Editing a minibinder against a PcfJ domain-containing protein

The target is a PcfJ domain-containing protein from Streptococcus pyogenes.

Target sequence, possibly a single domain: MEKRKFKNRLKSLSKYEQTIGDYCFRAPVDSGELIREGKTLSHCVGSARYTQAHASGKTTIIFIRRKSDSDKPFYTMEYKAGHIVQVRGKHNQSATEEVQKVVDQWLAIVNKNYKHA

Starting binder: GPEEVEERQREMVSQIAALTVEIIRREGLPPLSTKEVFLLAIRVLMEFEDEHDPESLDSEDMQIVEQMARRRLRQ

Here is the predicted structure of the unmutated complex.
């Protein structure tokens, strides 16, 4: 069955998991969690299109949570091919200046390992 | 695996970004920043992926993505 393929995707996502200041970044544990994130935040990034693209690796969805309240959805980030495609909070709101700062720091960390040919 | 997928996507995005810069220069269009060029290239790749499943962009693919890029530049 395909349970091992899904678990292997999670392992390949560990490099995207970071703690930066008061925020933690982590991957969804399954498609259901991603769907619930989109439903809780009322944004489009939890739709079936994004769950399928994440599962296949065509895009990467990362949750941004407050460290002090990490069970509560806060922002959802889309990363593709070395770039941040979008960052969405409740009601599809764009990142605040503070959240954008930690997203920029996250991107610098993740891209450091890619050093570019 | 997922790492190879990302690497191929970075390569395809770079190809589309280079093409976008060439279109801007060739057609005298308003310039874009490096960040804007790469975001446009990613949007073009995402649109192309909706109907294709590319591992790389051959010459026919590049003709299609060129039209997509030109369309977005004219918006």
């Amino acid at each position: 069955m395909e349970k091992r393929k899904f678990k292997n995707r999670l392992k390949s996502l560990s490099k995207y998991e970071q703690t930066i200041g008061d925020y933690c970044f982590r991957a969804p544990v399954d498609s259901g969690e991603l769907i619930r994130e989109g439903k809780t935040l009322s944004h489009c990034v939890g739709s079936a299109r994004y769950t399928q693209a994440h599962a296949s690796g065509k895009t990467t969805i990362i949750f941004i949570r407050r460290k002090s309240d990490s069970d509560k959805p806060f922002y959802t980030m889309e990363y593709k091919a070395g770039h941040i495609v979008q960052v969405r909070g409740k009601h599809n709101q764009s990142a605040t200046e503070e959240v954008q700062k930690v997203v920029d720091q996250w991107l610098a960390i993740v891209n450091k390992n890619y050093k570019h040919a | 695996g997922p790492e190879e997928v990302e690497e191929r996507q970075r390569e395809m995005v770079s190809q589309i970004a280079a093409l976008t810069v060439e279109i801007i220069r060739r057609e005298g269009l308003p310039p874009l920043s490096t960040k804007e060029v790469f975001l446009l290239a990613i949007r073009v790749l995402m649109e192309f992926e909706d109907e294709h499943d590319p591992e790389s962009l051959d010459s026919e693919d590049m003709q299609i993505v060129e039209q997509m890029a030109r369309r977005r530049l004219r918006q």

All structures and binding effects here are predicted rather than measured, and they may be mistaken.

1. What happens on changing the binder's glutamate 6 to glutamine? In the starting design, our first parent, this helix 1 residue hydrogen bonds to the target's Tyr16 and Tyr79. The edit is predicted to be strongly deleterious, and no reliable pose emerges. Glutamine is similar in size but uncharged, so the carboxylate probably matters.

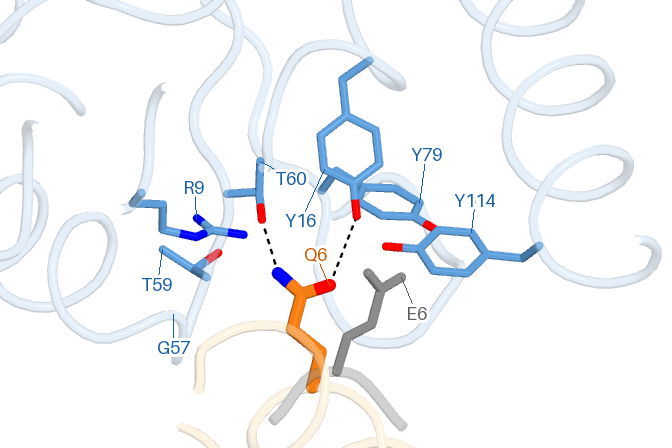
Glutamate 6 to glutamine, with the old side chain gray, the new one orange and target residues, including Tyr16 and Tyr79, blue. Here and below, any dashes link polar atoms that lie close in one sampled model; the text goes by what most predictions agree on, which may be fewer bonds.

2. How does the binder respond to phenylalanine 38 to tyrosine with glutamate 49 to valine? Both sit in helix 2, where Phe38 rests against target His83 and Glu49 forms a salt bridge with target Lys80. The pair is predicted to be severely damaging, leaving the binder's placement uncertain. Losing the salt bridge may contribute, though the added hydroxyl could too.

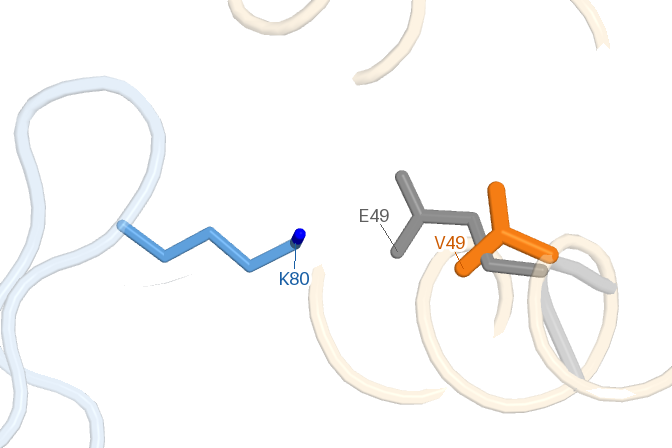
Glutamate 49 to valine, overlaid on the parent's pose beside target Lys80.

3. What about isoleucine 42 to valine with leucine 45 to arginine? On binder helix 2, Ile42 leans on target His83, while Leu45 just grazes target Lys80. This round is predicted to be highly deleterious, with no dependable complex. Valine may offer too little packing, or arginine may repel the lysine.

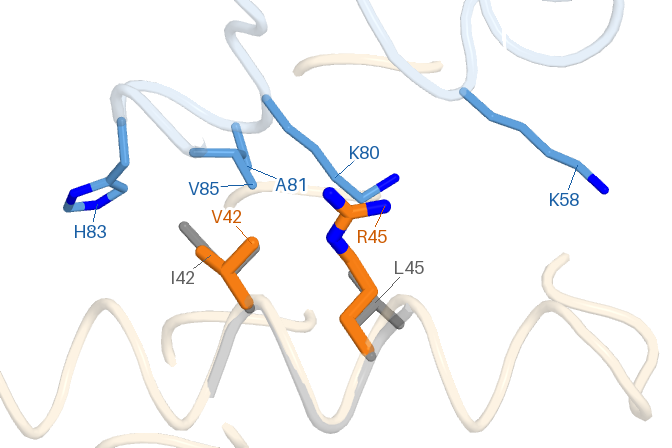
Isoleucine 42 to valine and leucine 45 to arginine, overlaid on the parent's pose near target Lys80 and His83.

4. What does valine 13 to arginine do? This binder residue in helix 1 lightly brushes target Ala81. The edit is predicted to be very damaging, so the starting design remains the parent. There is no trustworthy pose to inspect, but a long, positive side chain may be unwelcome near target Lys80.

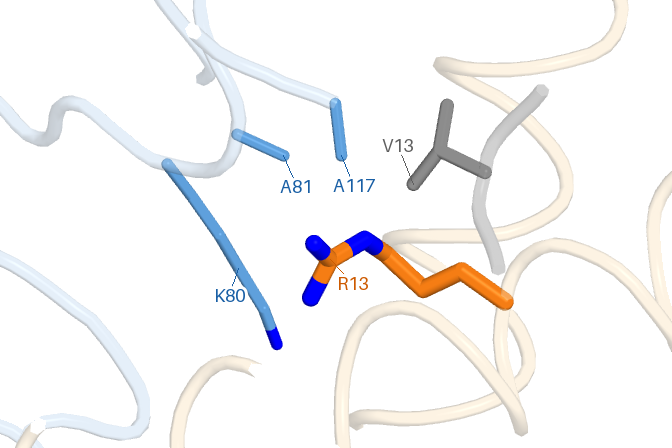
Valine 13 to arginine, with target Lys80 and Ala81.

5. How do glutamine 9 to glutamate and phenylalanine 38 to histidine fare together? Binder Gln9 lies against target Lys58 and hydrogen bonds to its backbone, while binder Phe38 touches target His83. The pair is predicted to be strongly beneficial and becomes the parent. Binder Glu9 forms a salt bridge with target Lys80, and His38 keeps the histidine contact, although binder Pro2, Asp50 and Asp53 lose their partners. The new charge pair may help, but neither edit can be credited alone.

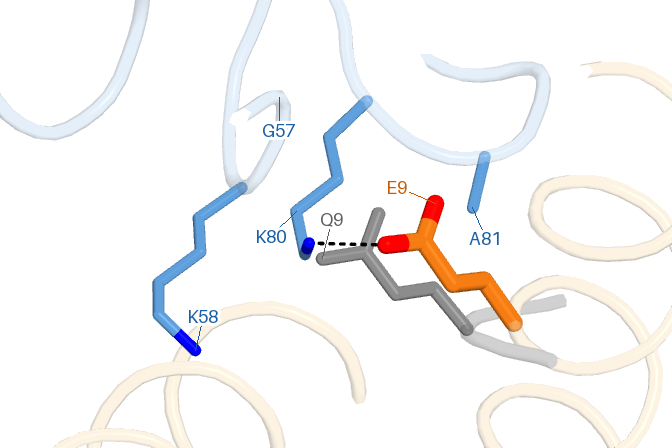
Glutamine 9 to glutamate, with target Lys58 and Lys80.

6. What follows from isoleucine 42 to methionine? In the new parent, binder Ile42 sits against target Lys80 and His83. The edit is predicted to be neutral and is not kept. Methionine touches target His83 and Val85, and binder Pro2 and Val5 pick up contacts. One hydrophobic arrangement seems about as good as the other.

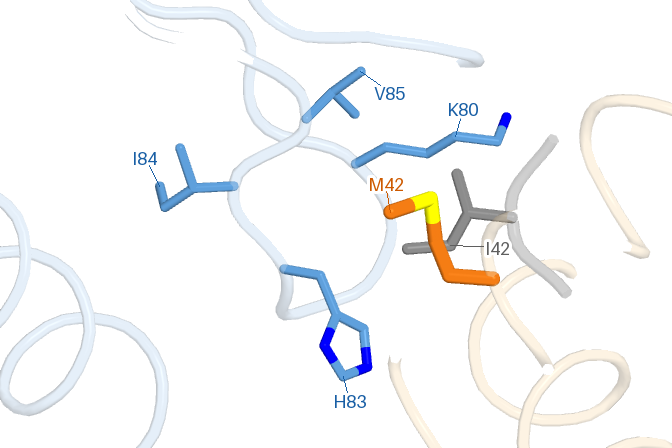
Isoleucine 42 to methionine, with target Lys80, His83 and Val85.

7. What is the effect of arginine 43 to lysine? Binder Arg43, in helix 2, only skims target Val85. The swap is predicted to be tolerated, and the parent stays. Lysine keeps both the charge and the glancing contact, which probably explains the lack of change.

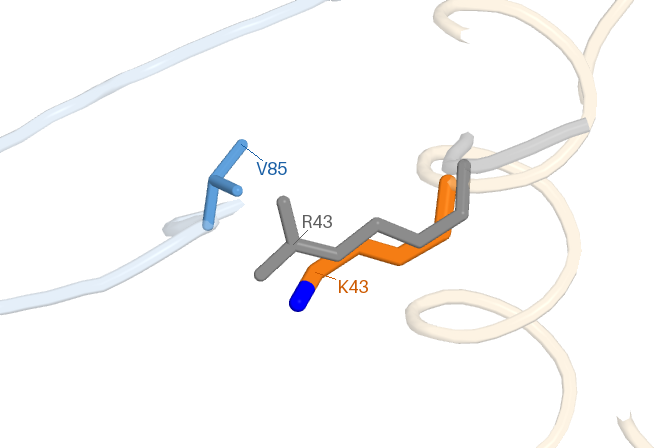
Arginine 43 to lysine, with target Val85.

8. What if arginine 10 to valine accompanies arginine 43 to alanine? Binder Arg10, in helix 1, hydrogen bonds to target Tyr79 and Asn111 and lies against target Ala81 and Tyr114. Binder Arg43 has only its faint contact with target Val85. The combination is predicted to be strongly deleterious. Val10 retains just the alanine contact, and Ala43 has no lasting partner. The lost reach and hydrogen bonds at position 10 are the likelier cause.

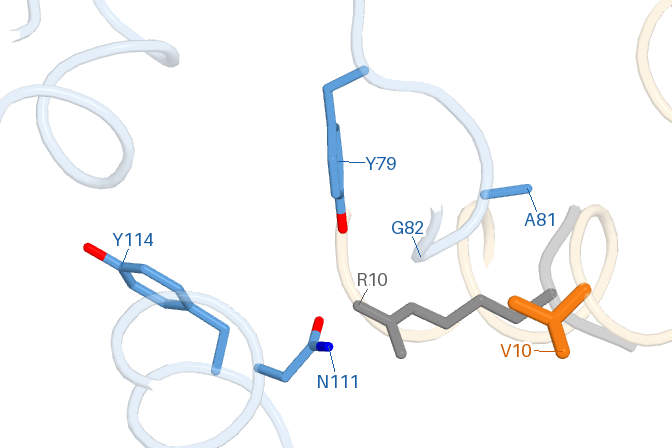
Arginine 10 to valine, with target Tyr79, Ala81, Asn111 and Tyr114.

9. How does glutamate 6 to methionine play out? Binder Glu6 now makes a salt bridge to the target's Lys15, hydrogen bonds to its Tyr16 and Tyr79, and touches its Tyr114. The edit is predicted to be severely damaging. Only the last contact survives. Together with the glutamine result, this suggests that the site favors a negatively charged hydrogen bond acceptor.

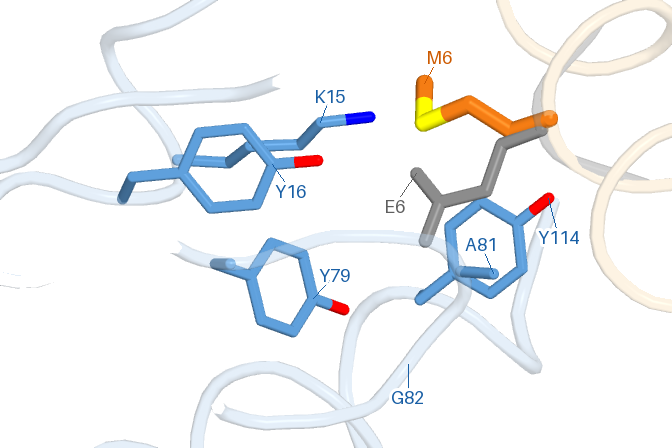
Glutamate 6 to methionine, with target Lys15, Tyr16, Tyr79 and Tyr114.

10. And next door, glutamate 7 to isoleucine? Binder Glu7 scarcely reaches target Tyr114. This edit is predicted to be neutral and is left behind. Isoleucine settles against that ring, and binder Glu6 gains packing with target Tyr79, but the extra contacts bring no evident benefit.

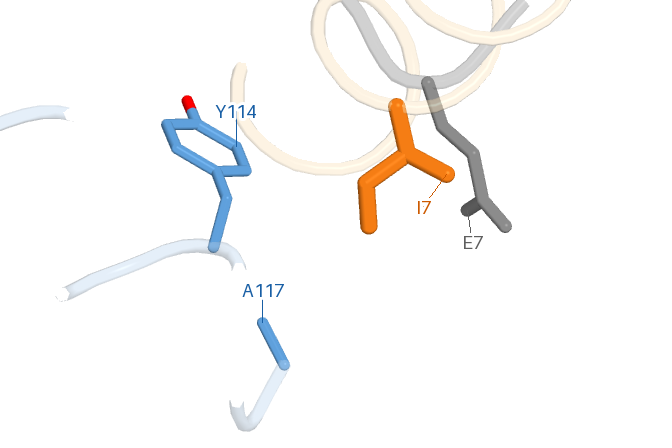
Glutamate 7 to isoleucine, with target Tyr114 and Ala117.

11. What comes of glutamate 9 to leucine? Binder Glu9 holds the salt bridge to target Lys80 from round 5. The edit is predicted to be tolerated, without displacing the parent. Leucine lies against target Lys58, and binder Pro2 and Val5 gain contacts while Glu6 and Arg10 lose some hydrogen bonding. The salt bridge appears dispensable, perhaps because packing compensates.

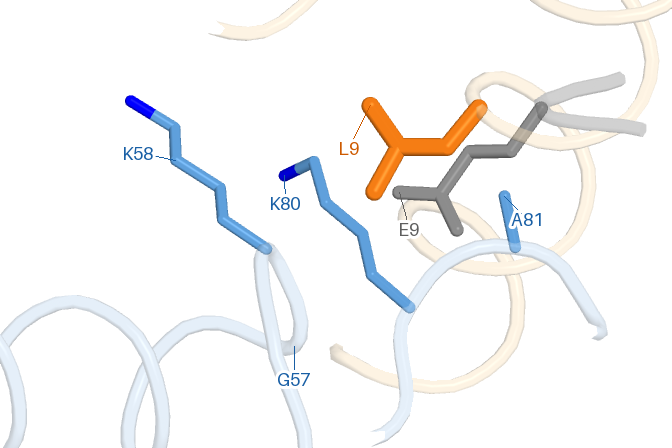
Glutamate 9 to leucine, with target Lys58 and Lys80.

12. How does the same swap go in helix 2, glutamate 49 to leucine? Binder Glu49 also pairs with target Lys80. Here the edit is predicted to be deleterious. Leucine finds no consistent contact with the target, so it seems that nothing makes up for the missing salt bridge.

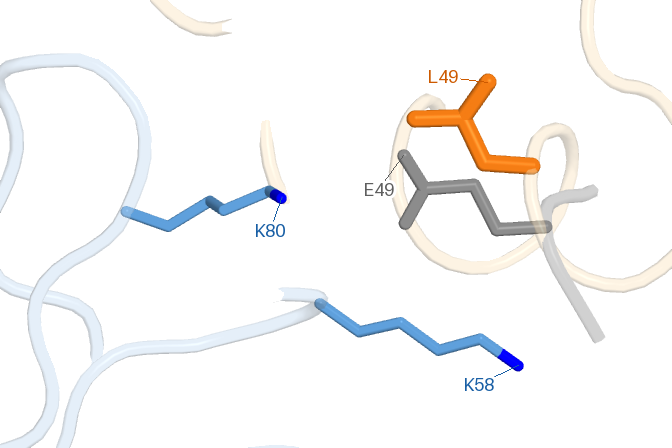
Glutamate 49 to leucine, with target Lys58 and Lys80.

13. What about glutamate 9 to arginine with methionine 46 to isoleucine? Both binder residues meet target Lys80, Glu9 through charge and Met46 by packing from helix 2. The pair is predicted to be highly damaging and yields no credible pose. Since leucine is tolerated at position 9, losing the acid is an unlikely explanation by itself. Arginine may repel the nearby lysines, or branched isoleucine may fit poorly.

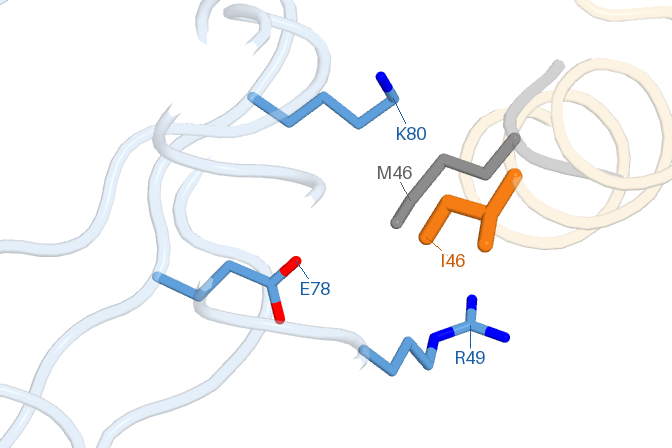
Methionine 46 to isoleucine, with target Arg49, Glu78 and Lys80.

14. Where do proline 2 to serine and arginine 10 to methionine lead? Binder Pro2 grazes target Ser12, while binder Arg10 engages target Tyr79, Ala81, Asn111 and Tyr114. This round is predicted to be strongly deleterious. Serine makes no stable contact, and methionine keeps only target Ala81. As in round 8, losing arginine's polar tip is the likely cause, though neither round isolates it.

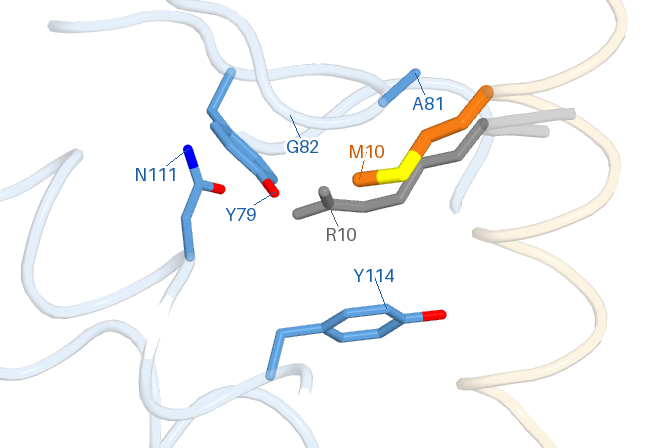
Arginine 10 to methionine, with target Tyr79, Ala81, Asn111 and Tyr114.

15. What happens with methionine 46 to aspartate? Binder Met46 rests against target Lys80. The edit is predicted to be advantageous and gives a new parent. Aspartate forms a salt bridge with that lysine, though it also sits near the negative target Glu78. Binder Pro2 and Val5 gain packing, while Glu6 and Arg10 give up some contacts. The new attraction plausibly outweighs these costs.

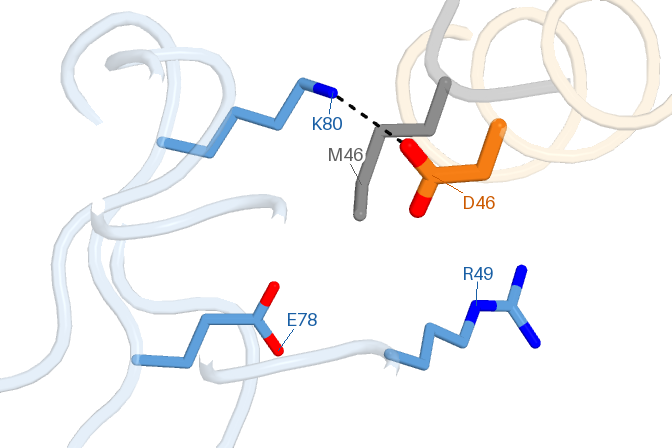
Methionine 46 to aspartate, with target Arg49, Glu78 and Lys80.

16. How do glutamate 9 to isoleucine and glutamate 49 to aspartate combine? Both binder glutamates form salt bridges with target Lys80, and Glu9 also touches target Lys58. The pair is predicted to be neutral and is not adopted. Isoleucine lies against both lysines, aspartate pairs with target Lys58, and binder Asp46 is no longer close to target Glu78. Gains and losses appear to balance.

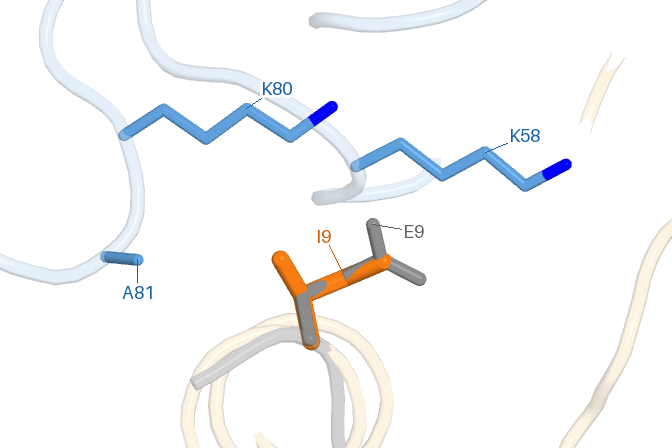
Glutamate 9 to isoleucine, with target Lys58, Lys80 and Ala81.

The best design overall comes from round 15 and is predicted to be far better than the start. It carries glutamine 9 to glutamate, phenylalanine 38 to histidine and methionine 46 to aspartate.

Final binder: GPEEVEEREREMVSQIAALTVEIIRREGLPPLSTKEVHLLAIRVLDEFEDEHDPESLDSEDMQIVEQMARRRLRQ

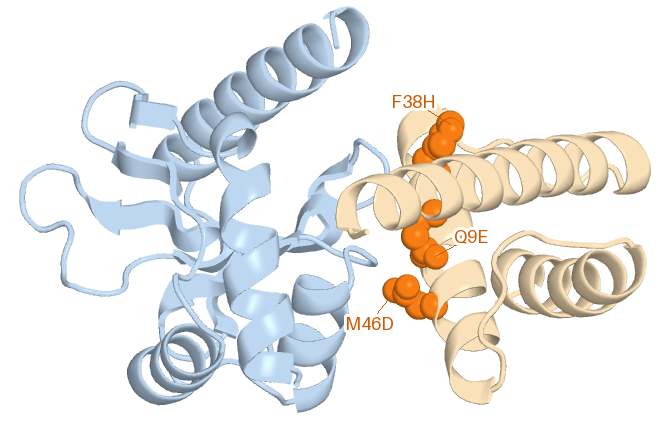
The final complex, with the target pale blue, the binder pale orange and side chains that differ from the start as orange spheres.

What does this target want from a binder? On helix 1, the predictions favor glutamate at position 6, which in the final model pairs with target Arg9 and hydrogen bonds to target Tyr16. They also favor arginine at position 10, reaching target Tyr79, Ala81 and Tyr114, although that evidence comes from paired edits.

Around target Lys80, the predictions favor acids at binder positions 46 and 49. Position 9 is more permissive, accepting glutamate or a hydrophobic side chain that can lie along a target lysine. Near target His83 and Val85, binder position 42 takes isoleucine or methionine, and histidine at 38 is worth retaining as part of the strongly beneficial pair.

The predictions argue against removing the charge at binder position 6 or putting hydrophobic residues at 10 or 49. They also discourage new arginines near target Lys80: every design with one at binder position 9, 13 or 45 is predicted to be much worse, though only the edit at 13 is tested alone.